The target was a SpoVG family protein from Ezakiella, possibly a single domain of it. The site spanned a loop, the strands beside it and a neighbouring helical surface, and the binder was an antibody Fv. Nothing was measured: all structures and all effects on binding were computed.

Target sequence: MEITSVNVRLMENTGKLKAVCKVVMDDELAIHELKIIEGIHGLFIAMPSRQVKDEYFDIVHPVTNTMRKKMEEAIFKAYEAELARVD

Starting antibody: VH: EVQLVESGGGLVQPGGSLRLSCAASGYTTKFHAMNWVRQAPGKGLEWVGWIFEYNGKTTYAADFKRRFTFSLDTSKSTAYLQMNSLRAEDTAVYYCAKIEIFMNKDGATLAVWGQGTLVTVSS VL: DIQLTQSPSSLSASVGDRVTITCSASQDIDGYLNWYQQKPGKAPKVLIYFASRLYSGVPSRFSGSGSGTDFTLTISSLQPEDFATYYCQQTYSKIITFGQGTKVEIK

The two are predicted to dock like this:
């Protein structure tokens, strides 16, 4: 399964939420509302989630380490490119 | 696939300075911090601090804040540790290590380490 | 800074033994606790992250447990290649700290 496009929307302020993303898999499946968030050791990707009471549950997530790393690489490359475009 | 190689270690006299390098090869994300960790002979691991390759922000362990400085050359995928006013207790193997941060804030770990470079501070 | 205290500082064990190492944190660190193995002359190698998750490629005889302040690394059946020094490490704070280490020696 391959990431065939990534769209990145940069946040306007200096908060911890840096971007909201959409990915398209194999030109056939779109996943919305992935987030790039600043943590204390670096940026991480939050998968789309639903809050139930005080807990968050993923609506979608990679189930293999290989797919996780593919998603991370594609999303961070697109984020880097979007930062360069608007700079 | 990702490799880190430290260099620049050697013998230096007390009060001296030394710059260590950490060259990265293979793909690493610029959004996970590069860390420096040292180990004195026969002793445990001691975290020195980290630098974000993306924006150059740094955090130092308190003992190193005034004497050690991190920097980057992003065109060479290389991080640097500048050490000044060296003392005998700074004698150690110095490692660079790349943090891996999991999705959804599911933790972070120093997953990729270099081989280390020895710094000896002695008269 | 968050202090991590490992116990014991060293132990002797035989191949096949069950080995348990503990790490106590000076404050609640949730599950942000890692375990590393280090052999002489080598860089540390991650075994466990987020208290109990096995890092990719690590043998299943290694396991981690705990949350809050008290954590345990277990080796269910010690192998010859497991004689090493083990470190816990927290990433709860932006200031990363390690435990003092536990040396596992062959009996």
């Amino acid at each position: 399964m391959e990431i065939t496009s990534v769209n990145v929307r940069l946040m306007e302020n200096t908060g911890k939420l840096k971007a909201v993303c959409k990915v398209v898999m194999d030109d056939e499946l779109a996943i919305h509302e992935l987030k790039i968030i600043e943590g204390i050791h670096g940026l991480f990707i939050a998968m789309p989630s639903r809050q139930v009471k005080d807990e968050y549950f993923d609506i979608v997530h990679p189930v293999t380490n290989t797919m996780r790393k593919k998603m991370e690489e594609a999303i961070f490359k697109a984020y880097e490119a979007e930062l360069a475009r608007v700079d | 696939e990702v490799q880190l190689v430290e260099s620049g270690g050697g013998l230096v006299q007390p009060g001296g300075s030394l710059r260590l390098s950490c060259a990265a090869s293979g793909y690493t994300t610029k959004f996970h911090a590069m860390n420096w960790v040292r180990q004195a002979p026969g002793k445990g691991l001691e975290w020195v601090g980290w630098i974000f390759e993306y924006n150059g922000k740094t955090t130092y362990a308190a003992d190193f804040k005034r004497r050690f400085t991190f920097s980057l050359d992003t065109s060479k995928s290389t991080a640097y540790l500048q050490m000044n006013s060296l003392r005998a207790e700074d004698t150690a193997v110095y490692y660079c290590a790349k943090i891996e941060i999991f999705m959804n804030k599911d933790g972070a770990t120093l997953a990729v380490w270099g081989q280390g470079t020895l710094v000896t501070v002695s008269s | 800074d968050i202090q991590l205290t490992q116990s014991p500082s060293s132990l002797s064990a035989s191949v096949g033994d069950r080995v348990t190492i503990t790490c106590s944190a000076s404050q609640d660190i949730d599950g942000y606790l890692n375990w590393y193995q280090q052999k002489p002359g080598k860089a540390p190698k991650v075994l466990i992250y987020f208290a109990s998750r096995l890092y990719s490629g690590v043998p299943s005889r290694f396991s981690g447990s705990g949350s809050g302040t008290d954590f345990t690394l277990t080796i269910s059946s010690l192998q010859p290649e497991d004689f090493a020094t083990y470190y816990c490490q927290q990433t709860y704070s932006k200031i990363i700290t390690f435990g003092q280490g536990t040396k596992v020696e062959i009996k």

Numbering is sequential along each chain rather than by an antibody scheme. Antibody residues are marked heavy or light, and all others belong to the target. Each mutant was compared with the parent sequence, meaning the best design up to that point.

## Heavy F52N and N104G

Predicted binding under heavy F52N and N104G was severely impaired. Heavy Phe52, in CDR-H2, had rested against His41 and Gly42, whereas asparagine only grazed Gly42. In CDR-H3, glycine kept the backbone hydrogen bond to Ile45 but lacked the bonds that heavy Asn104 made to Asp58 and the Met47 backbone. Either loss could have been responsible.

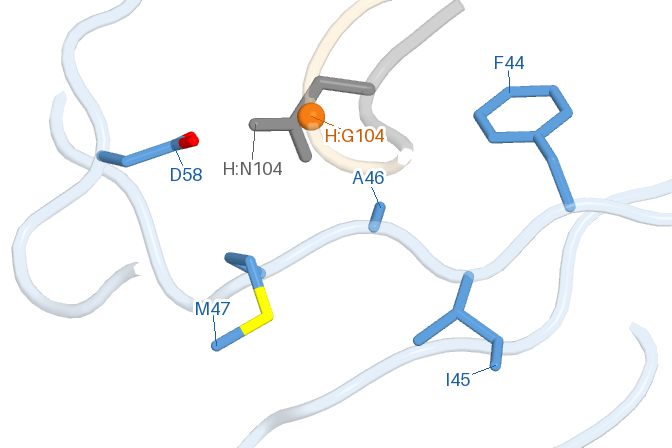
Heavy N104G beside Ile45, Met47 and Asp58, with the old side chain in gray, the new in orange and target residues in blue. The close-ups each come from a single predicted structure, whose polar contacts are dashed; the text counts only contacts that most of the models share.

## Heavy Y54L and F102I

Modelled binding strength for the heavy Y54L and F102I mutant was lower than for the parent sequence. Heavy Tyr54 had reached Leu83, but leucine found no lasting partner. Heavy Ile102 lay against Arg68 as phenylalanine had, although the salt bridge from heavy Glu100 to that arginine disappeared. The cost could not be assigned to one replacement.

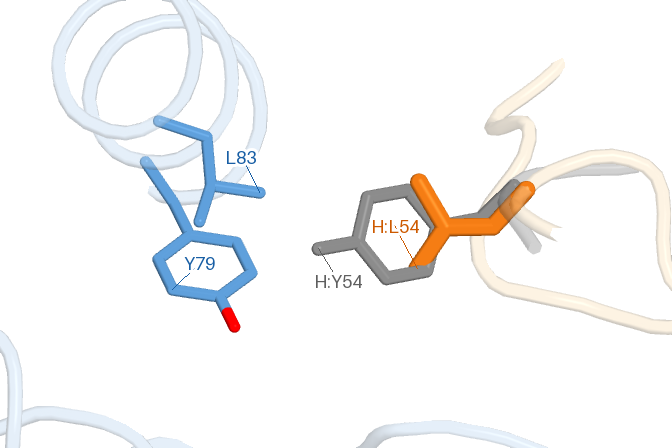
Heavy Y54L near Tyr79 and Leu83.

## Heavy A33H and light S56D

When heavy A33H and light S56D were introduced, predicted binding improved. Heavy Ala33, in CDR-H1, had scarcely reached His41; histidine lay against it and hydrogen-bonded to its backbone. Light Asp56, in CDR-L2, brushed Asn65, where serine had made no stable contact. Closer engagement of the His41 loop was a plausible cause, though neither replacement was tested alone. Both were carried forward.

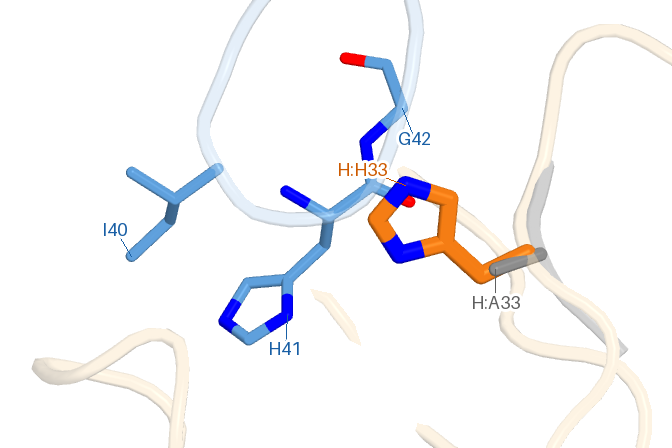
Heavy A33H beside Ile40, His41 and Gly42.

## Heavy T29W and I101R

Binding under heavy T29W and I101R was predicted to be impaired. Heavy Thr29 had lightly touched Phe76, and tryptophan made no consistent contact. Heavy Arg101 lay against Phe44, abandoning the contacts of isoleucine with His41 and Gly42, while heavy His33 lost its hydrogen bonds to His41. A long, charged side chain may have fitted poorly beside this loop.

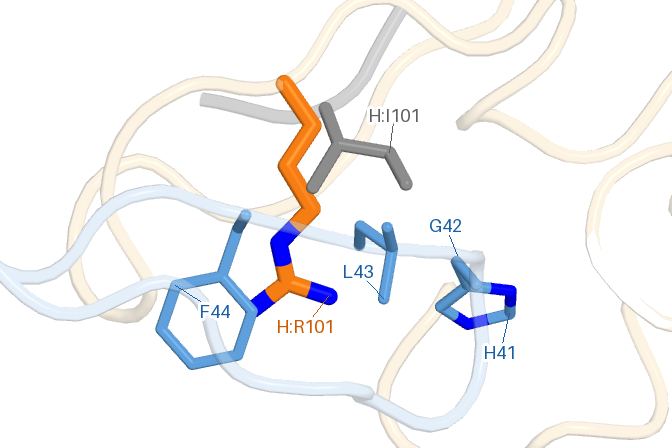
Heavy I101R beside His41, Gly42 and Phe44.

## Heavy H32T

Computed binding strength for the heavy H32T mutant was level with that of the parent sequence. Threonine gave up the hydrogen bond from heavy His32 to the Leu43 backbone and only skimmed His41, Gly42 and Leu43. That bond therefore seemed dispensable, but with no gain the parent sequence stayed.

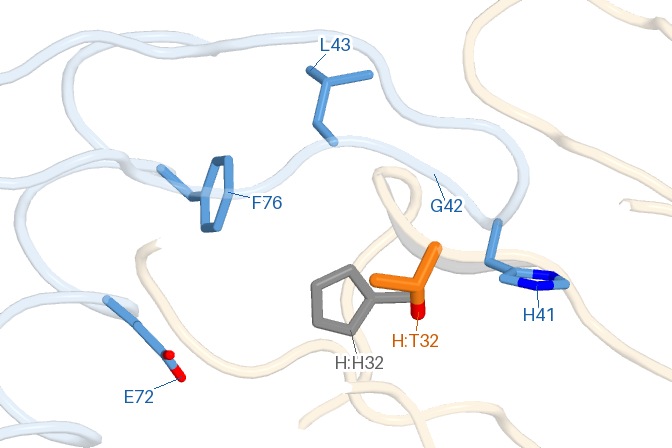
Heavy H32T near His41, Gly42 and Leu43.

## Heavy H32Y and F102Q

With heavy H32Y and F102Q introduced, modelled binding weakened. Heavy Tyr32 exchanged the bond to Leu43 for a hydrogen bond to Glu72 and contact with Phe76. Heavy Gln102 stayed against Arg68 and added a hydrogen bond to it. However, heavy His33 lost its bonds to His41, and heavy Tyr54 its packing with Tyr79. The new helix contacts may have come at the expense of the fit elsewhere.

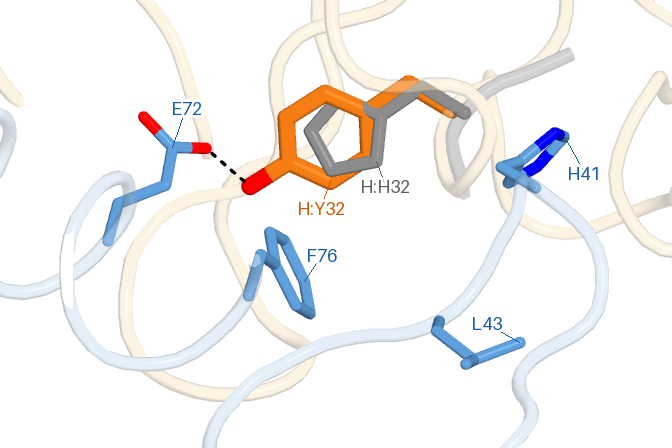
Heavy H32Y near Leu43, Glu72 and Phe76.

## Heavy Y27D

Predicted binding under heavy Y27D was greatly impaired. Heavy Tyr27, in CDR-H1, had lain along Glu73 and Lys77. The mutant could not be placed reliably on the target, so its contacts were unknown. Aspartate removed a broad ring and would have brought negative charge near Glu73, either of which might have been unfavourable.

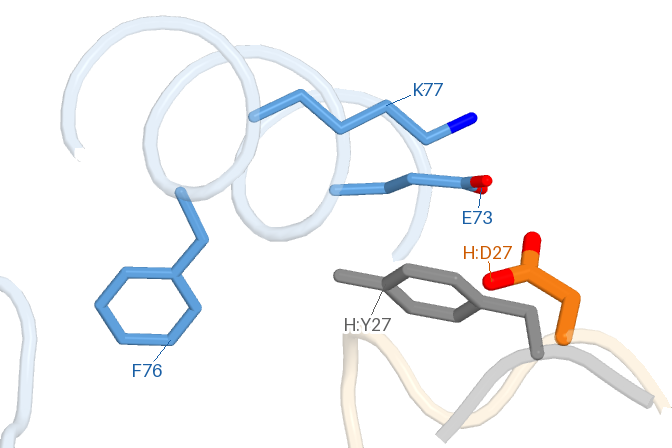
Heavy Y27D, laid onto the earlier design's pose, near Glu73, Phe76 and Lys77.

## Heavy F52H and I101F

Expected binding strength for the heavy F52H and I101F mutant was far below that of the parent sequence. Heavy His52 lost the packing of phenylalanine against Gly42 and Leu43 and merely brushed Glu38. Heavy Phe101 spread from His41 through Phe44, more widely than isoleucine, while heavy Tyr54 came away from Leu43 and Tyr79. A more polar ring at heavy 52, excess bulk at heavy 101, or both may have disturbed the fit.

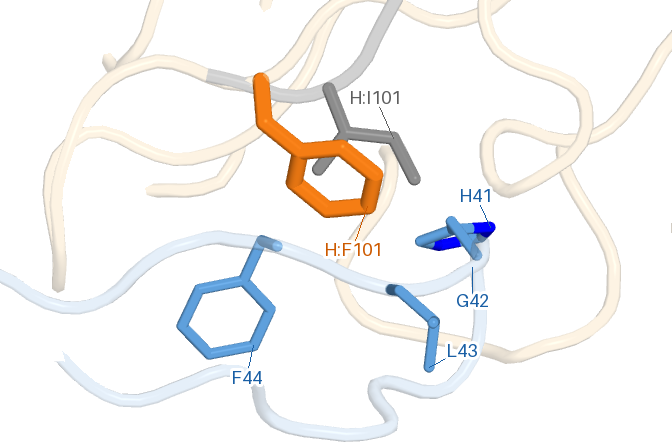
Heavy I101F beside His41, Gly42, Leu43 and Phe44.

## Heavy Y27F

When heavy Y27F was introduced, predicted binding was essentially unchanged. Phenylalanine lay along Glu73 and Lys77 just as tyrosine had. Together with the aspartate result, this suggested that an uncharged ring suited the position and that the hydroxyl mattered little. Tyrosine was retained.

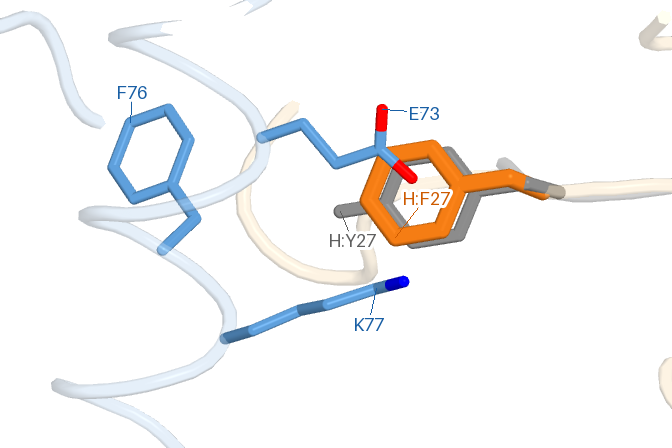
Heavy Y27F near Glu73, Phe76 and Lys77.

## Heavy H32N and light D56N

Modelled binding under heavy H32N and light D56N was impaired. Heavy Asn32 lost the bond to the Leu43 backbone, but threonine had done so without penalty. Light Asn56 grazed Asn65 much as aspartate had. The contacts thus gave no clear explanation, though the loss of negative charge may have mattered.

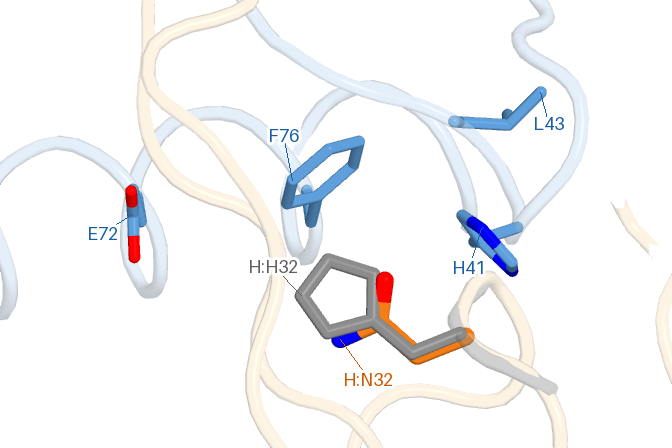
Heavy H32N near His41 and Leu43.

## Heavy Y54N

Predicted binding strength for the heavy Y54N mutant matched that of the parent sequence. Heavy Tyr54 had contacted Leu43 and Tyr79 and hydrogen-bonded to the latter, while asparagine held no stable contact. These interactions apparently contributed little net benefit. The replacement was not kept.

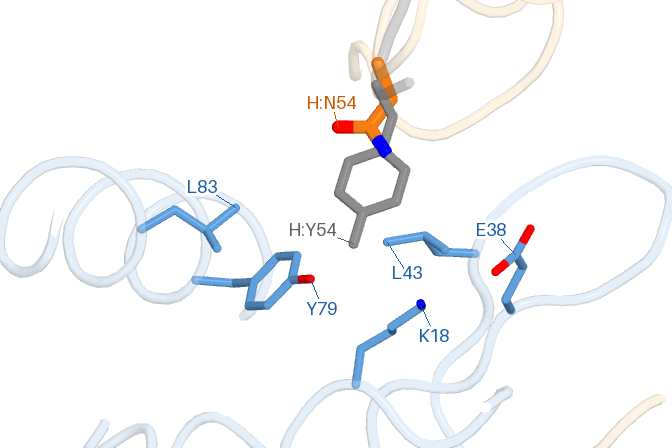
Heavy Y54N near Leu43, Tyr79 and Leu83.

## Heavy H32T and I101V

Introducing heavy H32T with I101V improved computed binding. Heavy Thr32 again lacked the bond to Leu43 and only skimmed the target. Heavy Val101 kept the contact with His41 and exchanged Gly42 for Phe44. Heavy Met103 gained contact with Glu72, although heavy Tyr27 left Glu73 and Lys77, and heavy Glu100 approached the like-charged Glu72.

Because H32T alone had been neutral, the gain probably came from valine, by itself or in concert with threonine. Its smaller branched side chain may have let CDR-H3 settle more comfortably. Both replacements entered the parent sequence.

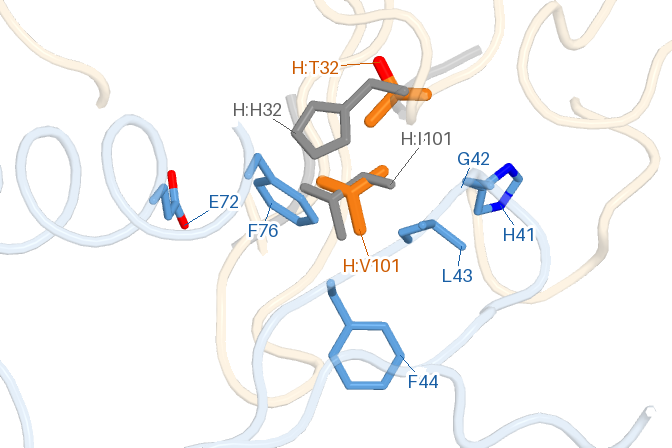
Heavy I101V and H32T near His41, Gly42, Leu43 and Phe44.

## Heavy Y54M and N104I

Binding under heavy Y54M and N104I was predicted to be severely impaired. Heavy Met54 let go of Leu43 and Tyr79, a loss tolerated earlier with asparagine. Heavy Ile104 touched Tyr56 and Asp58 but made none of the hydrogen bonds of heavy Asn104 to Ile45, Met47 and Asp58. Loss of this network was the likelier cause, since a hydrocarbon side chain cannot satisfy polar partners.

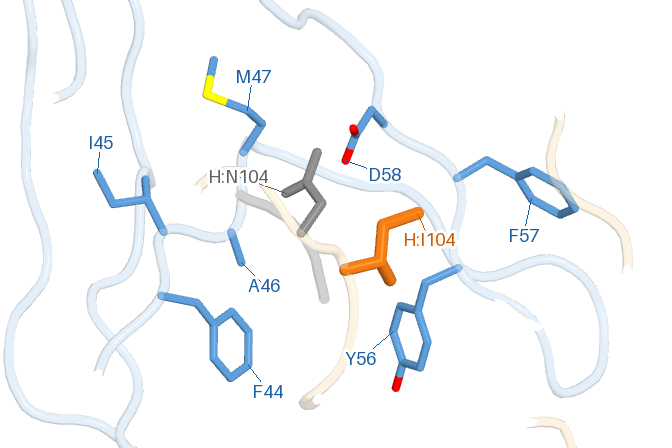
Heavy N104I near Ile45, Met47, Tyr56 and Asp58.

## Heavy K105S

Modelled binding strength for the heavy K105S mutant was higher than for the parent sequence. Lysine and serine both lay against Phe44, so the contacts did not explain the gain. Serine may have avoided the cost of confining a long, charged side chain at the interface. It was carried forward.

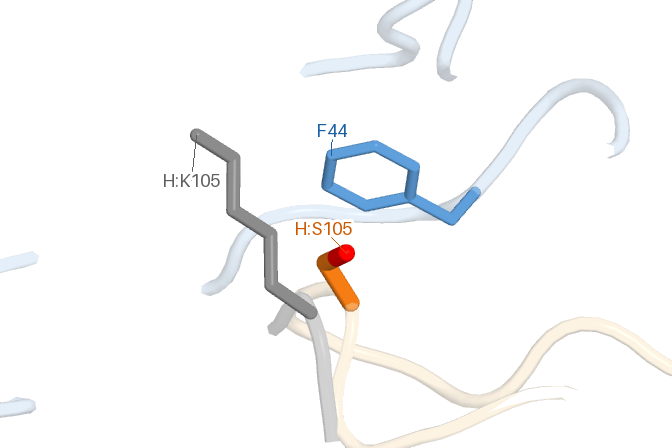
Heavy K105S beside Phe44.

## Light Y49F and I96M

When light Y49F and I96M were introduced, predicted binding weakened. Light Tyr49, a framework residue, had brushed Asn65, and phenylalanine lost that slight contact. In CDR-L3, light Met96 met His41 as isoleucine had, but the backbone of light Ser93 no longer hydrogen-bonded to it. The more flexible methionine may have supported this arrangement less well.

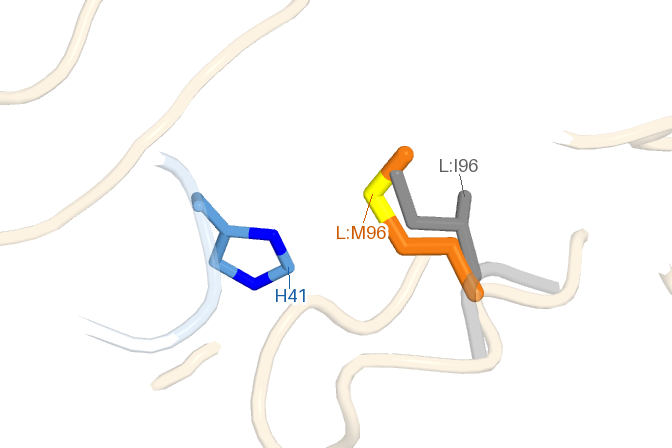
Light I96M beside His41.

## Heavy F31L and light D56N

Computed binding under heavy F31L and light D56N was impaired. Heavy Phe31 had contacted Leu43, Phe76, Tyr79, Glu80 and Leu83. Leucine kept most of this packing and the backbone hydrogen bond to Leu43, but fell short of Leu83. In the current parent sequence, light Asp56 made a hydrogen bond to Asn65 and a salt bridge to Lys69, and neutral asparagine made neither. Both losses were plausible contributors.

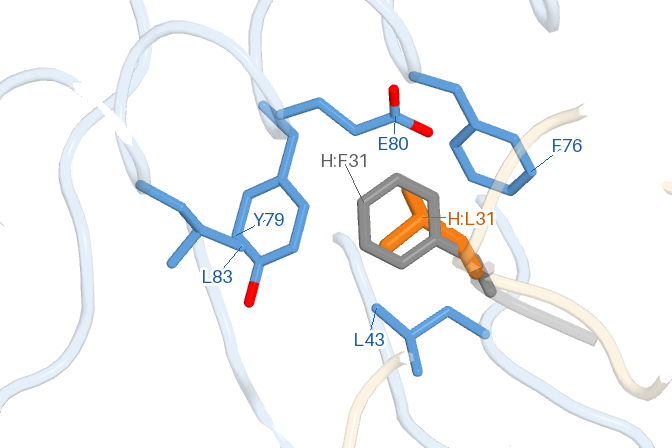
Heavy F31L among Leu43, Phe76, Tyr79, Glu80 and Leu83.

## Heavy F31W and light T91Q

Predicted binding strength for the heavy F31W and light T91Q mutant was much lower than for the parent sequence. Heavy Trp31 kept the partners of phenylalanine, and light Gln91 kept the packing and backbone bond of threonine with His41. The backbone bond from heavy Met103 to Glu72 was lost, but the contacts hardly accounted for so large a drop. Either larger side chain may have strained a close fit.

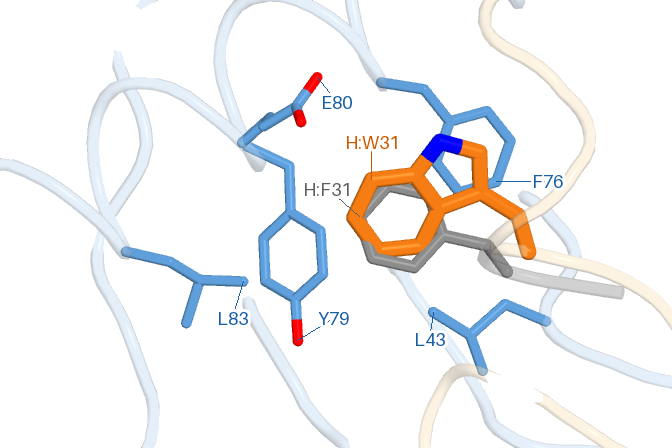
Heavy F31W among Leu43, Phe76, Tyr79, Glu80 and Leu83.

## Heavy F52N and Y54R

With heavy F52N and Y54R introduced, modelled binding weakened sharply. Heavy Asn52 lost the packing against Gly42 and Leu43 and only grazed Glu38. Heavy Arg54 brushed Leu43, giving up the contacts of tyrosine with Lys18 and Tyr79, and heavy Asn55 lost its hydrogen bond to Glu38. Every mutant lacking heavy Phe52 had fared very poorly, which implicated that ring, although it was never replaced alone.

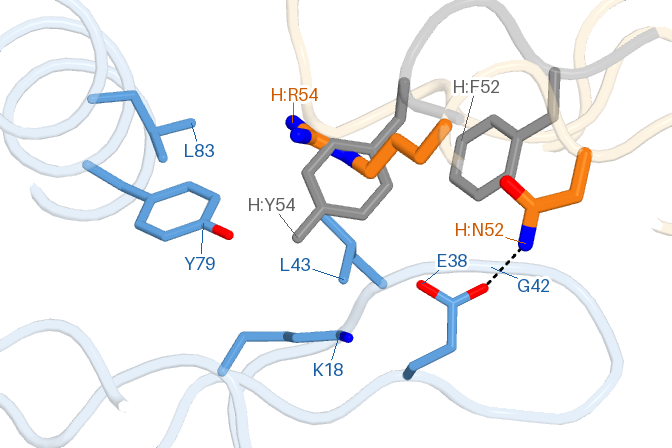
Heavy Y54R and F52N near Lys18, Glu38, Gly42, Leu43 and Tyr79.

## The resulting design

The best design carried heavy H32T, A33H, I101V and K105S with light S56D. It was predicted to bind far better than the starting antibody, and its interface was modelled with confidence.

Final antibody: VH: EVQLVESGGGLVQPGGSLRLSCAASGYTTKFTHMNWVRQAPGKGLEWVGWIFEYNGKTTYAADFKRRFTFSLDTSKSTAYLQMNSLRAEDTAVYYCAKIEVFMNSDGATLAVWGQGTLVTVSS VL: DIQLTQSPSSLSASVGDRVTITCSASQDIDGYLNWYQQKPGKAPKVLIYFASRLYDGVPSRFSGSGSGTDFTLTISSLQPEDFATYYCQQTYSKIITFGQGTKVEIK

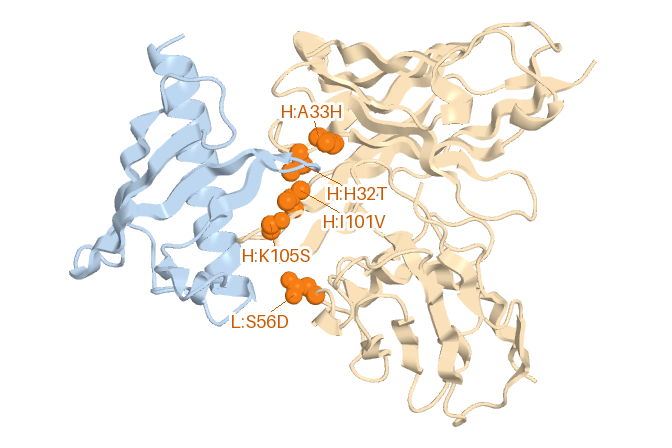
The whole final complex, with the target in pale blue, the antibody in pale orange and the side chains that differ from the start as orange spheres.

The predictions favoured a close fit around the target segment from His41 to Met47. Heavy His33, Ile99 and Val101 and light Thr91, Ser93 and Ile96 surrounded His41, while heavy Phe52 covered Gly42 and Leu43. Beside Phe44, compact side chains were preferred: valine at heavy 101 and serine at heavy 105. Heavy Asn104 supplied polar bonds to Ile45, Met47 and Asp58.

On the helical surface, the models favoured phenylalanine at heavy 31, between Leu43, Phe76, Tyr79 and Leu83, and an uncharged ring at heavy 27. Acidic residues complemented the basic side chains there, with heavy Glu100 opposite Arg68 and light Asp56 opposite Lys69. Heavy 32 tolerated threonine and heavy 54 asparagine, despite the hydrogen bonds lost.

The clearest replacement to avoid was aspartate at heavy 27. Paired replacements also argued, less directly, against polar residues at heavy 52, removal of heavy Asn104, neutralising light Asp56, and extra bulk at heavy 31, heavy 101 or light 91. In these predictions, side chains that fitted the site were favoured over those that simply touched more of it.